# A nanobody on the basic face of a DUF4326 domain-containing protein

The surface this binder covers is a strongly basic patch on a bacterial DUF4326 domain-containing protein. Arginines crowd one side, an exposed strand runs through the middle, and a loop rich in glycine and proline closes the far edge. The binder is a nanobody, so three loops, CDR1, CDR2 and CDR3, do most of the work.

Target sequence: MTPQRIQRKRTKGWRMPPNTVSVTRPGKWGNPFTGVAAAANFKTWLAGNPVLNIHAGRPPSAEAIRAELAGKNLACWCKVGEPCHGDVLLEVANS

Starting nanobody sequence: QVQLVESGGGLVQPGRSLRLSCAASGYTIRDDNAAWYRQAPGKQRELVASIGNYGSTNYADSVKGRFTISRDNGKNTVYLQMNSLKPEDTAVYYCNVDDEEYWGQGTQVTVSS

Predicted starting complex, target first:
């Protein structure tokens, strides 16, 4: 099974699928950037950017992302098809 | 109707321990990430610890090695075990879930000789 990006929902009865990590705040993998460019800023930050480090601190390493997230679905509030830091994490974790 | 109720705070001497609880009702926490924040007088609220739905944890540097966040999904409750308490840990402690959507009213922790 290929790991997928999952949309979390607040609707009654919704449950997290098995083998799925929520990458939302307040969790460890939450996106420290907000706004329309949040996913793009997250991607640039993970690749290394001294300016973004001022705001968000040093990013997790690709090795840390793989160690914890490889092979797992990643869930966030973003709609399927919207830019999302979860897609960035999914790519890094499984590459 | 969602409620988060923190408990377990109090006045203790330095070096002692406290265990905070955050009981949720109207919201099932097992699929979510949860966190403890604290706010001391005159300071900004800061993250103390977080726990993910899959069990990963994160801690502020000032509390690493002394505090432990945990959860019991059967009791719909998040815990913060606070060991080796210092006067600098004095604050109101708040529980948060759902991407800053739901907050408790807070429980006071005072560490003083």
């Amino acid at each position: 099974m290929t790991p997928q990006r999952i949309q979390r929902k607040r609707t009654k009865g919704w449950r997290m699928p098995p083998n799925t990590v929520s990458v939302t705040r307040p969790g460890k993998w939450g996106n420290p950037f907000t706004g329309v460019a949040a996913a793009a800023n997250f991607k640039t930050w993970l690749a290394g950017n001294p300016v973004l480090n001022i705001h968000a601190g040093r990013p997790p390493s690709a090795e840390a992302i793989r160690a914890e997230l490889a092979g797992k679905n990643l869930a966030c509030w973003c709609k399927v098809g919207e830019p999302c830091h979860g897609d960035v994490l999914l790519e890094v974790a499984n590459s | 109707q969602v409620q988060l109720v923190e408990s377990g705070g109090g006045l203790v001497q330095p070096g002692r321990s406290l265990r905070l609880s955050c009981a949720a009702s109207g919201y099932t926490i097992r699929d979510d990430n949860a966190a403890w924040y604290r706010q001391a007088p005159g300071k900004q609220r800061e993250l103390v610890a977080s726990i993910g739905n899959y069990g990963s944890t994160n801690y502020a540097d000032s509390v690493k090695g002394r505090f432990t966040i945990s959860r019991d999904n059967g009791k719909n409750t998040v815990y913060l075990q606070m060991n080796s308490l210092k006067p600098e840990d004095t604050a109101v402690y708040y529980c948060n879930v759902d991407d800053e959507e739901y907050w408790g009213q807070g429980t006071q922790v005072t560490v003083s000789s």

Numbering is sequential along each chain, not an antibody scheme. Nothing here has been made or tested in a laboratory; the structures and the binding effects are all computed.

On the target, R8, R10, R15 and R25 supply positive charge, T20 to S22 form the strand, and P26 to K28 belong to the loop. W77 offers an aromatic surface, and E68 is a rare acidic spot. In the starting nanobody, CDR1 places D31 against R15 and M16, D32 in a salt bridge with R8, and N33 across the backbone of S22 and T24. CDR2 lays N53 and Y54 along the strand. CDR3 points D98 at R10 and W77, and D99 at R25.

Each variant below is built on the current lead, which changes only when a variant is predicted to bind better.

## D31→Q, N33→E and T57→E

Two swaps fall in CDR1 and one in CDR2. D31 packs on the target's R15 and M16 and hydrogen-bonds to the backbone of M16. N33 hydrogen-bonds to the backbone of S22 and T24 and packs on P26 and G27. T57 only grazes K28.

The trio is predicted to impair binding severely, and the starting design remains the current lead. The model no longer places the nanobody reliably, so there are no new contacts to read. A likely reason is the loss of N33's amide, which served the strand's backbone, but the three swaps cannot be separated.

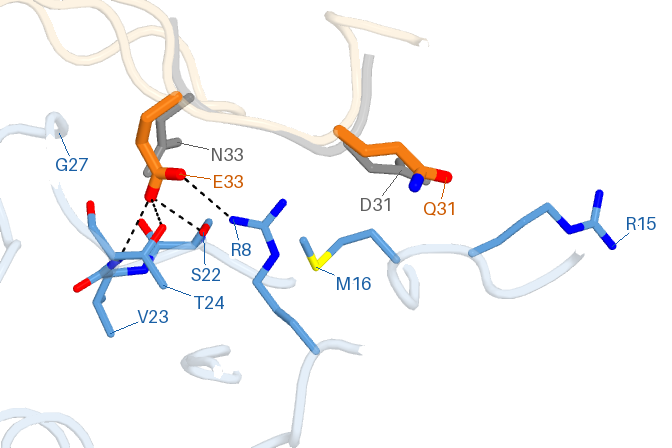
Binder swaps N33→E and D31→Q near target residues R15, M16, S22 and T24, with old side chains gray, new ones orange and the target blue. Here and below, any dashes link polar atoms that lie close in one sampled model; the discussion ignores those that don't recur across predictions.

## Y27→G and E101→D

Y27, at the start of CDR1, makes slight contact with the target's R8. E101, late in CDR3, has no lasting contact.

This pair is predicted to improve binding and becomes the current lead. Neither new residue holds the target directly; the changes are in their neighbors. D98 moves its salt bridge from R10 to R8, E100 picks up R10, and D31's own backbone hydrogen-bonds to R8. Some packing by D31 on R15 and by N33 on P26 is lost. The extra acid engaged with the arginines may explain the gain, though which swap prompts it is unclear.

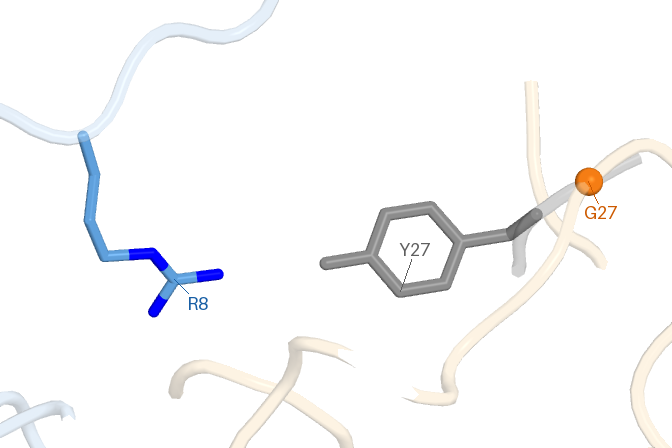
Binder swap Y27→G near target residue R8.

## D32→Q and D98→L

Both swaps remove an acid that faces the same target arginine. D32, in CDR1, forms a salt bridge with R8. D98, in CDR3, does the same and also packs on W77.

Binding is predicted to be impaired, so the current lead stands. Q32 keeps a hydrogen bond to R8, and L98 keeps the packing on W77. N33 also gains a hydrogen bond to the backbone of P26. The probable cost is charge: R8 loses both of these acidic partners at once.

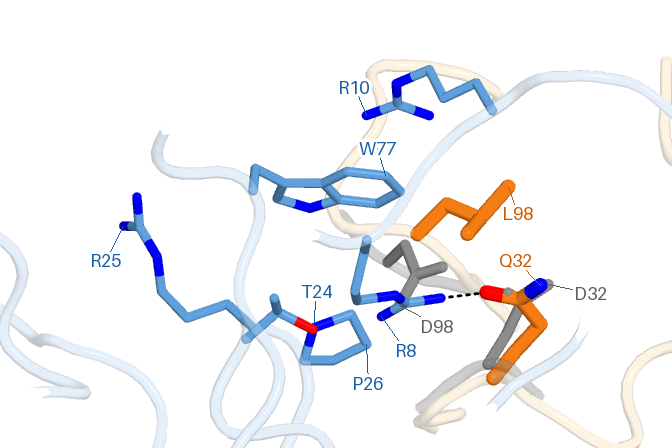
Binder swaps D98→L and D32→Q near target residues R8, R25 and W77.

## R30→L, D31→Y and D99→E

In the current lead, R30 packs on the target's R15 despite their like charges. D31 forms a salt bridge with R15, packs on M16 and bonds to its backbone, while its own backbone holds R8. D99, in CDR3, packs on R25.

The combination is predicted to impair binding and is not carried forward. L30 has no lasting contact. Y31 keeps the hydrogen bonds and spreads over W14, R15 and M16, but cannot form the salt bridge. E99 gains a salt bridge and hydrogen bonds with R25. One reading is that the charge lost beside R15 outweighs these gains, though R30→L may contribute.

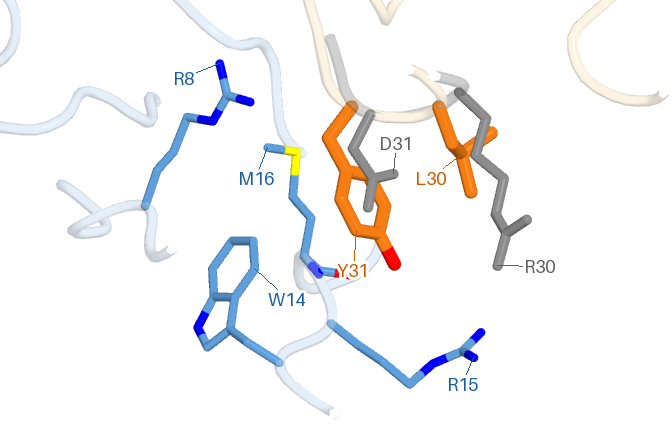
Binder swaps D31→Y and R30→L near target residues R8, W14, R15 and M16.

## D31→E and N58→Q

Here D31 gives way to the other acidic residue, one carbon longer. It starts from the same salt bridge with R15 and the same hold on M16 and R8. N58, in CDR2, packs on the target's K28, and glutamine is its longer relative.

The prediction is again impaired binding, and the current lead is kept. Yet E31 retains every interaction of D31 and adds packing on R15, while Q58 still packs on K28. The contacts do not explain the loss.

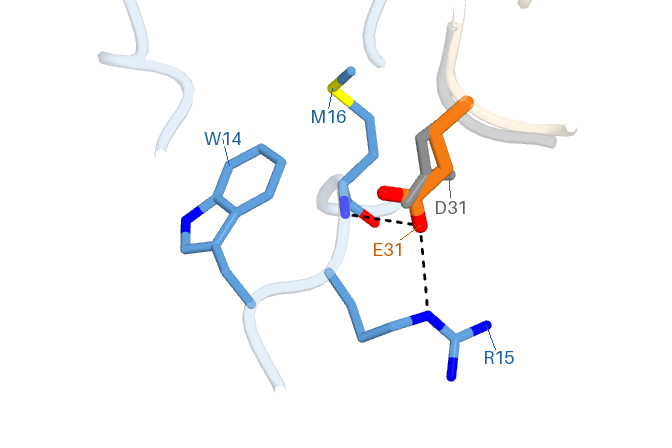
Binder swap D31→E near target residues W14, R15 and M16.

## D31→N and S50→F

Asparagine is close to aspartate in size but carries no charge, so D31's salt bridge with R15 is at stake. S50, in CDR2, hydrogen-bonds to the backbone of the target's P26, which phenylalanine's side chain cannot do.

This variant is predicted to impair binding badly, and the current lead does not change. The modelled placement on the target becomes unreliable, leaving no contacts to compare. Losing D31's charge and S50's hydrogen bond may both matter; the result does not divide the blame.

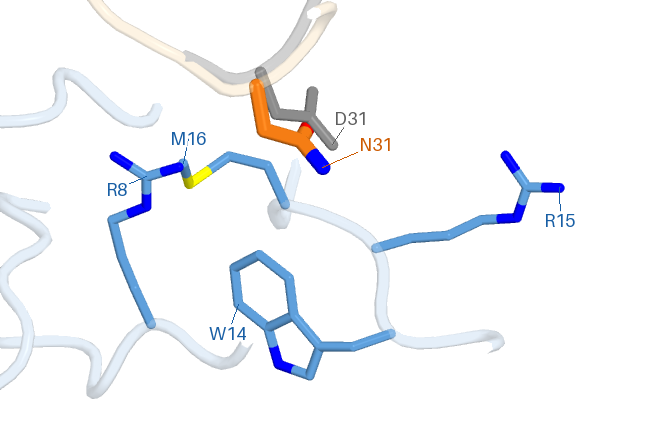
Binder swap D31→N near target residues R8, R15 and M16.

## T28→D and G52→N

Neither original residue has a lasting contact. T28 is in CDR1, and G52 sits in CDR2 near the target's strand.

Together the swaps are predicted to improve binding, and they are carried forward in a new current lead. N52 now lightly touches V21, S22 and W29, whereas D28 still makes no lasting contact. Nearby, N33 packs on P26 and Y54 extends onto T20. A polar side chain where glycine had none may help CDR2 follow the strand, but the contribution of D28 is unresolved.

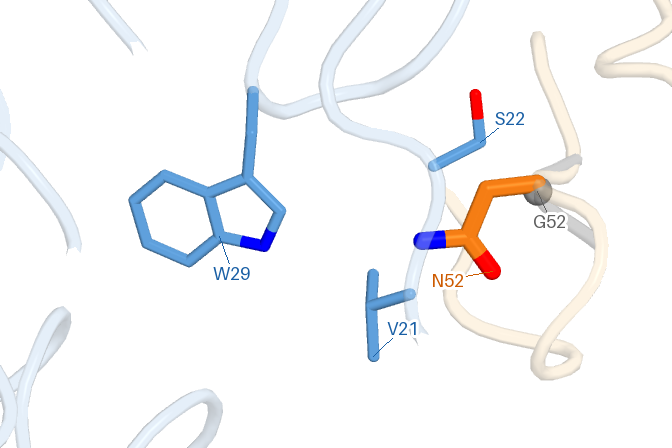
Binder swap G52→N near target residues V21, S22 and W29.

## N52→I and D98→T

The newly introduced N52, with its light touch on V21, S22 and W29, becomes a greasy isoleucine. D98, which pairs with R8 and packs on W77, becomes a small neutral threonine.

The pair is predicted to impair binding by a large margin, so N52 and D98 stay. I52 packs on G27, while T98 only brushes R10, R25 and P26. N33 trades its packing on G27 for a hydrogen bond to the backbone of P26, N96 packs on P26, and D99 forms a backbone-to-backbone hydrogen bond with R25. These gains do not compensate, perhaps because threonine offers no charge to R8.

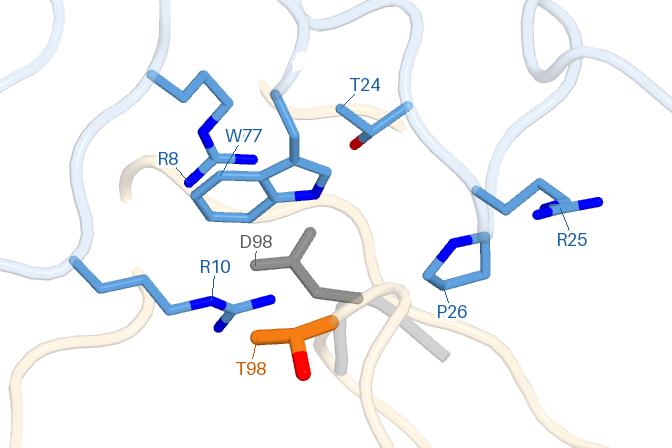
Binder swap D98→T near target residues R8, R10, R25 and W77.

## R30→Q and S50→L

R30 packs on the target's R15, a like-charged neighbor that glutamine would no longer repel. S50 still has its hydrogen bond to the backbone of P26.

Predicted binding is heavily impaired, and the current lead holds. Q30 continues to pack on R15. L50 packs on G27 and K28 but gives up the hydrogen bond. D32 gains a salt bridge with R10, and V2 and Y37 gain packing, while S56 loses E68 and N58 loses K28. The lost hydrogen bond at 50 is a plausible cause, with R30→Q not excluded.

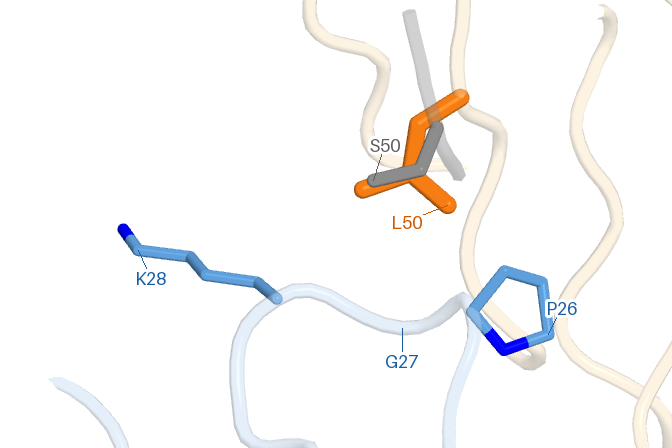
Binder swap S50→L near target residues P26, G27 and K28.

## D31→S and D98→Y

Two acids leave together. D31 has its salt bridge with R15, its packing on R15 and M16, and hydrogen bonds to M16 and R8. D98 has its salt bridge with R8 and its packing on W77.

The model expects severely impaired binding, and neither swap is kept. S31 retains its backbone hydrogen bond to R8 and some packing on M16, but loses R15 entirely. Y98 makes only slight contact with R10, R25, P26 and W77, and R30 also lets go of R15. Removing two negative charges from a basic surface is the likely fault.

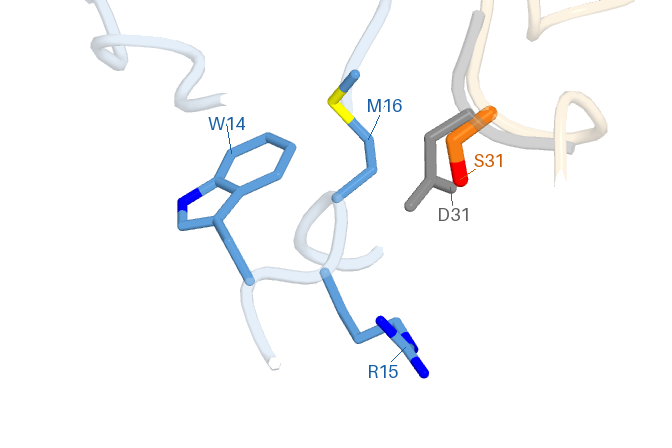
Binder swap D31→S near target residues W14, R15 and M16.

## N33→Y and Y54→N

N33 hydrogen-bonds to S22 and T24, including their backbone, and packs on P26 and G27. Y54, in CDR2, hydrogen-bonds to N19 and packs on N19, T20, V21 and K72. The swaps put a large ring at 33 and remove one at 54.

Binding is predicted to be greatly impaired; both original residues remain. No dependable placement survives in the model, so new contacts cannot be given. The ring probably cannot stand in for N33's compact amide, although the loss of Y54's packing may weigh as well.

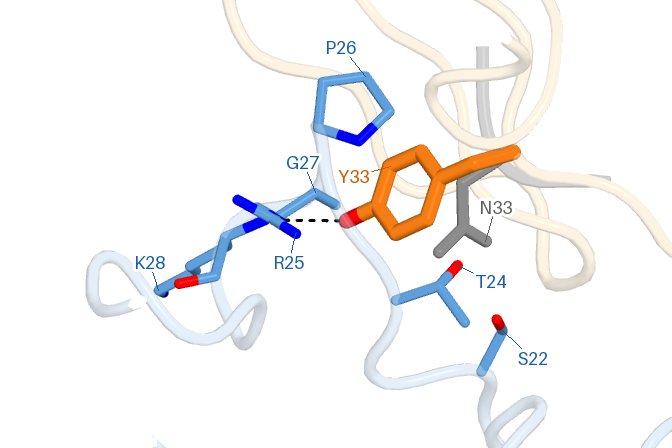
Binder swap N33→Y near target residues S22, T24, P26 and G27.

## D31→E and A35→S

Glutamate returns at 31, facing R15 and M16, this time beside a change at A35. That small nonpolar residue in CDR1 packs on the target's P26.

This pair is predicted to impair binding strongly, leaving the current lead in place. E31 again reproduces the contacts of D31. S35 hardly meets P26, and N33 loses its packing on P26 and G27 along with its hydrogen bond to the backbone of S22. The polar hydroxyl may suit the proline less well than alanine does, though E31 could share the cost.

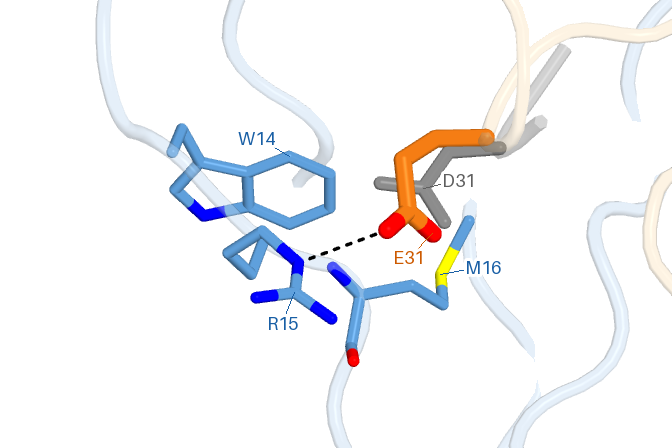
Binder swap D31→E near target residues W14, R15 and M16.

## D32→S and D99→S

D32 forms a salt bridge with the target's R8, and D99 packs on R25 and P26. Serine is smaller and uncharged at both places.

The variant is predicted to leave binding essentially unchanged, and the current lead is retained. S32 makes only slight contact with R8, and S99 keeps R25 but not P26. In CDR3, D101 takes over the salt bridge with R10 from E100. D98 remains available to R8, which may cushion the loss of D32.

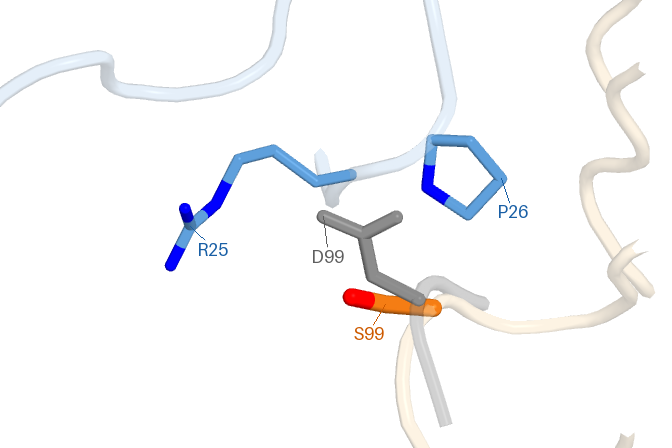
Binder swap D99→S near target residues R25 and P26.

## R30→F and S50→R

R30, packed on R15, becomes an uncharged aromatic. S50, bonded to the backbone of P26, becomes a long, positively charged arginine.

A large impairment of binding is predicted, and the current lead is unaltered. F30 still packs on R15. R50 packs on G27 and K28 without the hydrogen bond to P26. D32 gains a salt bridge with R10, but Y54 loses T20 and N58 loses K28. Placing a positive charge against K28 is a likely problem, though F30 also changed.

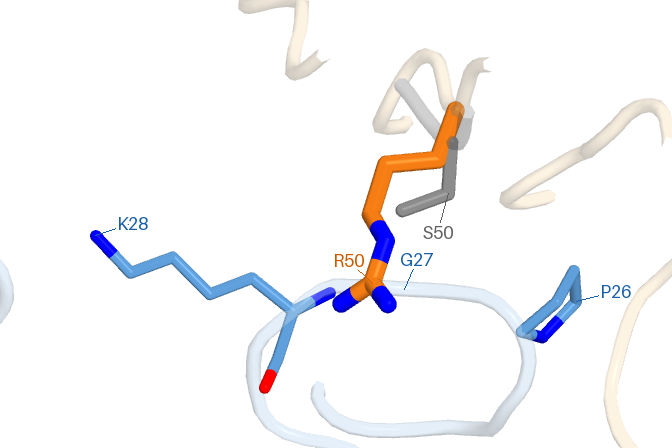
Binder swap S50→R near target residues P26, G27 and K28.

## A34→I, S50→T and D98→W

A34, in CDR1, lightly touches the target's P26. S50 hydrogen-bonds to that residue's backbone, and threonine keeps a hydroxyl there. D98 pairs with R8 and packs on W77, where tryptophan offers a broad aromatic surface.

These three swaps are predicted to impair binding, and none is adopted. I34 touches P26 as lightly as before. T50 packs on P26 and G27, yet the hydrogen bond is gone. W98 packs on R10 and W77 but cannot pair with R8. N33 exchanges its packing on G27 for a hydrogen bond to the backbone of P26. The missing acid at 98 is one probable cause among three changes.

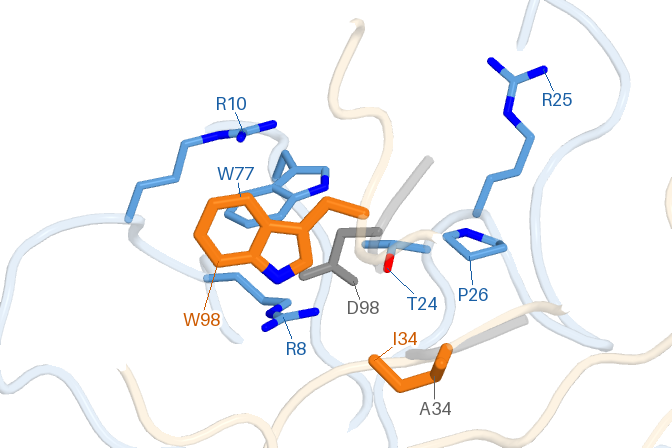
Binder swaps D98→W and A34→I near target residues R8, R10, P26 and W77.

## D31→E, N33→R and D98→S

Position 31 stays acidic, N33's amide is replaced by a positive charge, and D98 loses its own charge. The old residues hold R15 and M16, S22 and T24, and R8 and W77, respectively.

The outcome is predicted to be much impaired binding, with the current lead intact. The modelled placement is again too uncertain to yield contacts. Arginine at 33 adds positive charge to an already basic interface, which plausibly hurts, but the other swaps may also contribute.

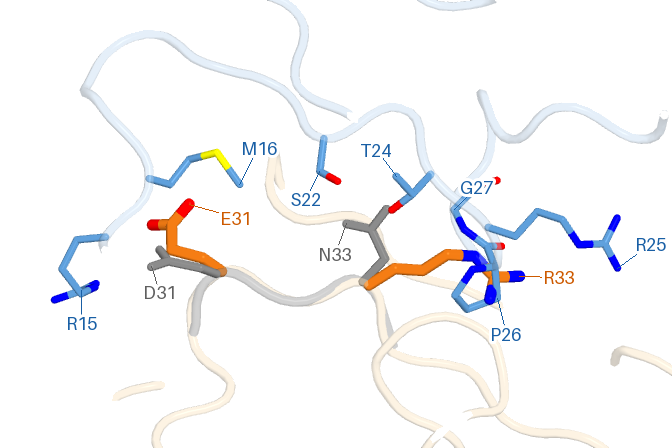
Binder swaps D31→E and N33→R near target residues R15, M16, S22 and T24, with the variant laid onto the earlier design's pose.

## D31→H and D98→L

Once more both acids change, D31 beside R15 and M16 and D98 beside R8 and W77. Histidine is polar and aromatic; leucine is purely nonpolar.

Binding is predicted to suffer a large impairment, and D31 and D98 are kept. H31 only skims M16, and L98 lightly touches R8, R25 and P26. R30 loses its packing on R15. N33 gains a hydrogen bond to the backbone of P26, and D99 gains a backbone-to-backbone one with R25. The loss of both salt bridges is the simplest explanation.

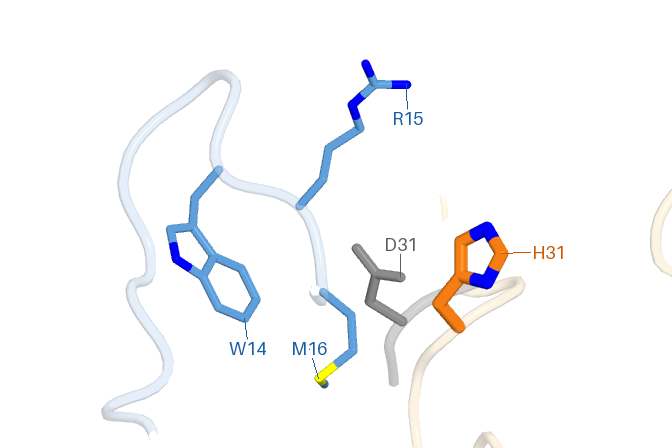
Binder swap D31→H near target residues W14, R15 and M16.

## Y54→I, D98→E and D99→Y

Y54 hydrogen-bonds to the target's N19 and packs along the strand and on K72. D98 pairs with R8 and packs on W77, and glutamate would preserve its charge. D99 packs on R25 and P26, and tyrosine would bring a ring in place of that charge.

The trio is predicted to improve binding and becomes the current lead. I54 packs on V21 and E68. E98 keeps both the salt bridge with R8 and the packing on W77, and adds hydrogen bonds to T24 and W77. Y99 packs on R25 and joins it backbone to backbone. Around them, N52 hydrogen-bonds to E68, Y37 packs on P26, and D101 replaces E100 as the partner of R10. A longer acid that keeps its charge while reaching more partners may be part of the gain, but the three swaps were not separated.

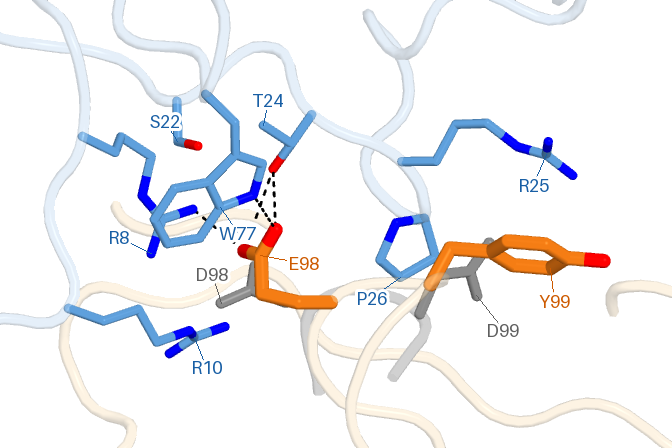
Binder swaps D98→E and D99→Y near target residues R8, T24, R25 and W77.

## The resulting design

The best design overall is this last lead. It carries Y27→G, T28→D, G52→N, Y54→I, D98→E, D99→Y and E101→D, and is predicted to bind far better than the starting nanobody. Its modelled interface is confident.

Final nanobody sequence: QVQLVESGGGLVQPGRSLRLSCAASGGDIRDDNAAWYRQAPGKQRELVASINNIGSTNYADSVKGRFTISRDNGKNTVYLQMNSLKPEDTAVYYCNVEYEDYWGQGTQVTVSS

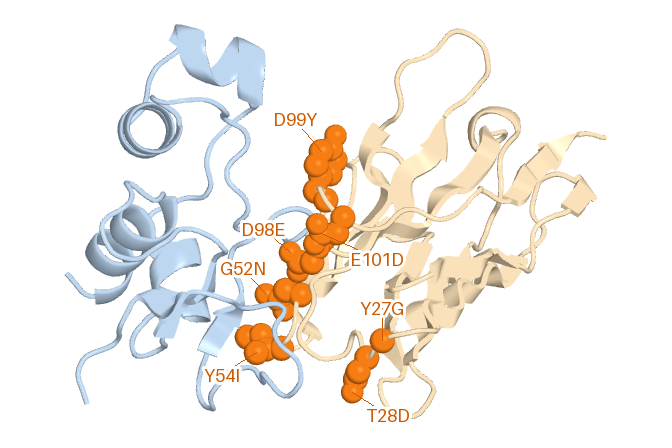
The whole final complex, with the target pale blue, the binder pale orange and the side chains that differ from the start shown as orange spheres.

## What this target wants from a binder

The predictions favor acids facing the target's arginines. At binder position 98, both leads and gains keep an acid opposite R8, and glutamate appears in the best design. Leucine, threonine, tyrosine, tryptophan and serine all appear in variants predicted to be worse, always with other swaps.

Position 31 favors aspartate beside R15 and M16. No replacement tried there helps, including glutamate, which keeps the contacts; charge alone is therefore not the whole story. Each replacement had companions, so the cost of any single one is uncertain. D32 looks more forgiving, since serine there, paired with a swap at 99, leaves predicted binding about level.

Against the strand and the loop, the predictions favor small, exact polar groups. N33 serves S22 and T24, and glutamate, tyrosine and arginine there all coincide with a lost placement. S50 serves the backbone of P26; phenylalanine, leucine, arginine and threonine all occur in worse variants, and wherever contacts can be read, that hydrogen bond is missing. A35 appears to suit P26 as a small nonpolar residue, on the evidence of one paired test.

Other positions leave more room. Asparagine at 52 and isoleucine at 54 belong to improved combinations, as does tyrosine at 99, where serine was also tolerated. R30 remains a puzzle: it sits near like-charged R15, yet leucine, glutamine and phenylalanine all came in worse combinations. The benefits of G27, D28 and D101 are likewise not isolated.

For the next design, the predictions favor keeping D31, N33, S50 and an acid at 98, and exploring 52, 54 and 99. They advise against stripping acids from the arginine-facing side, adding positive charge at 33 or 50, or putting bulk where N33 and S50 make their hydrogen bonds.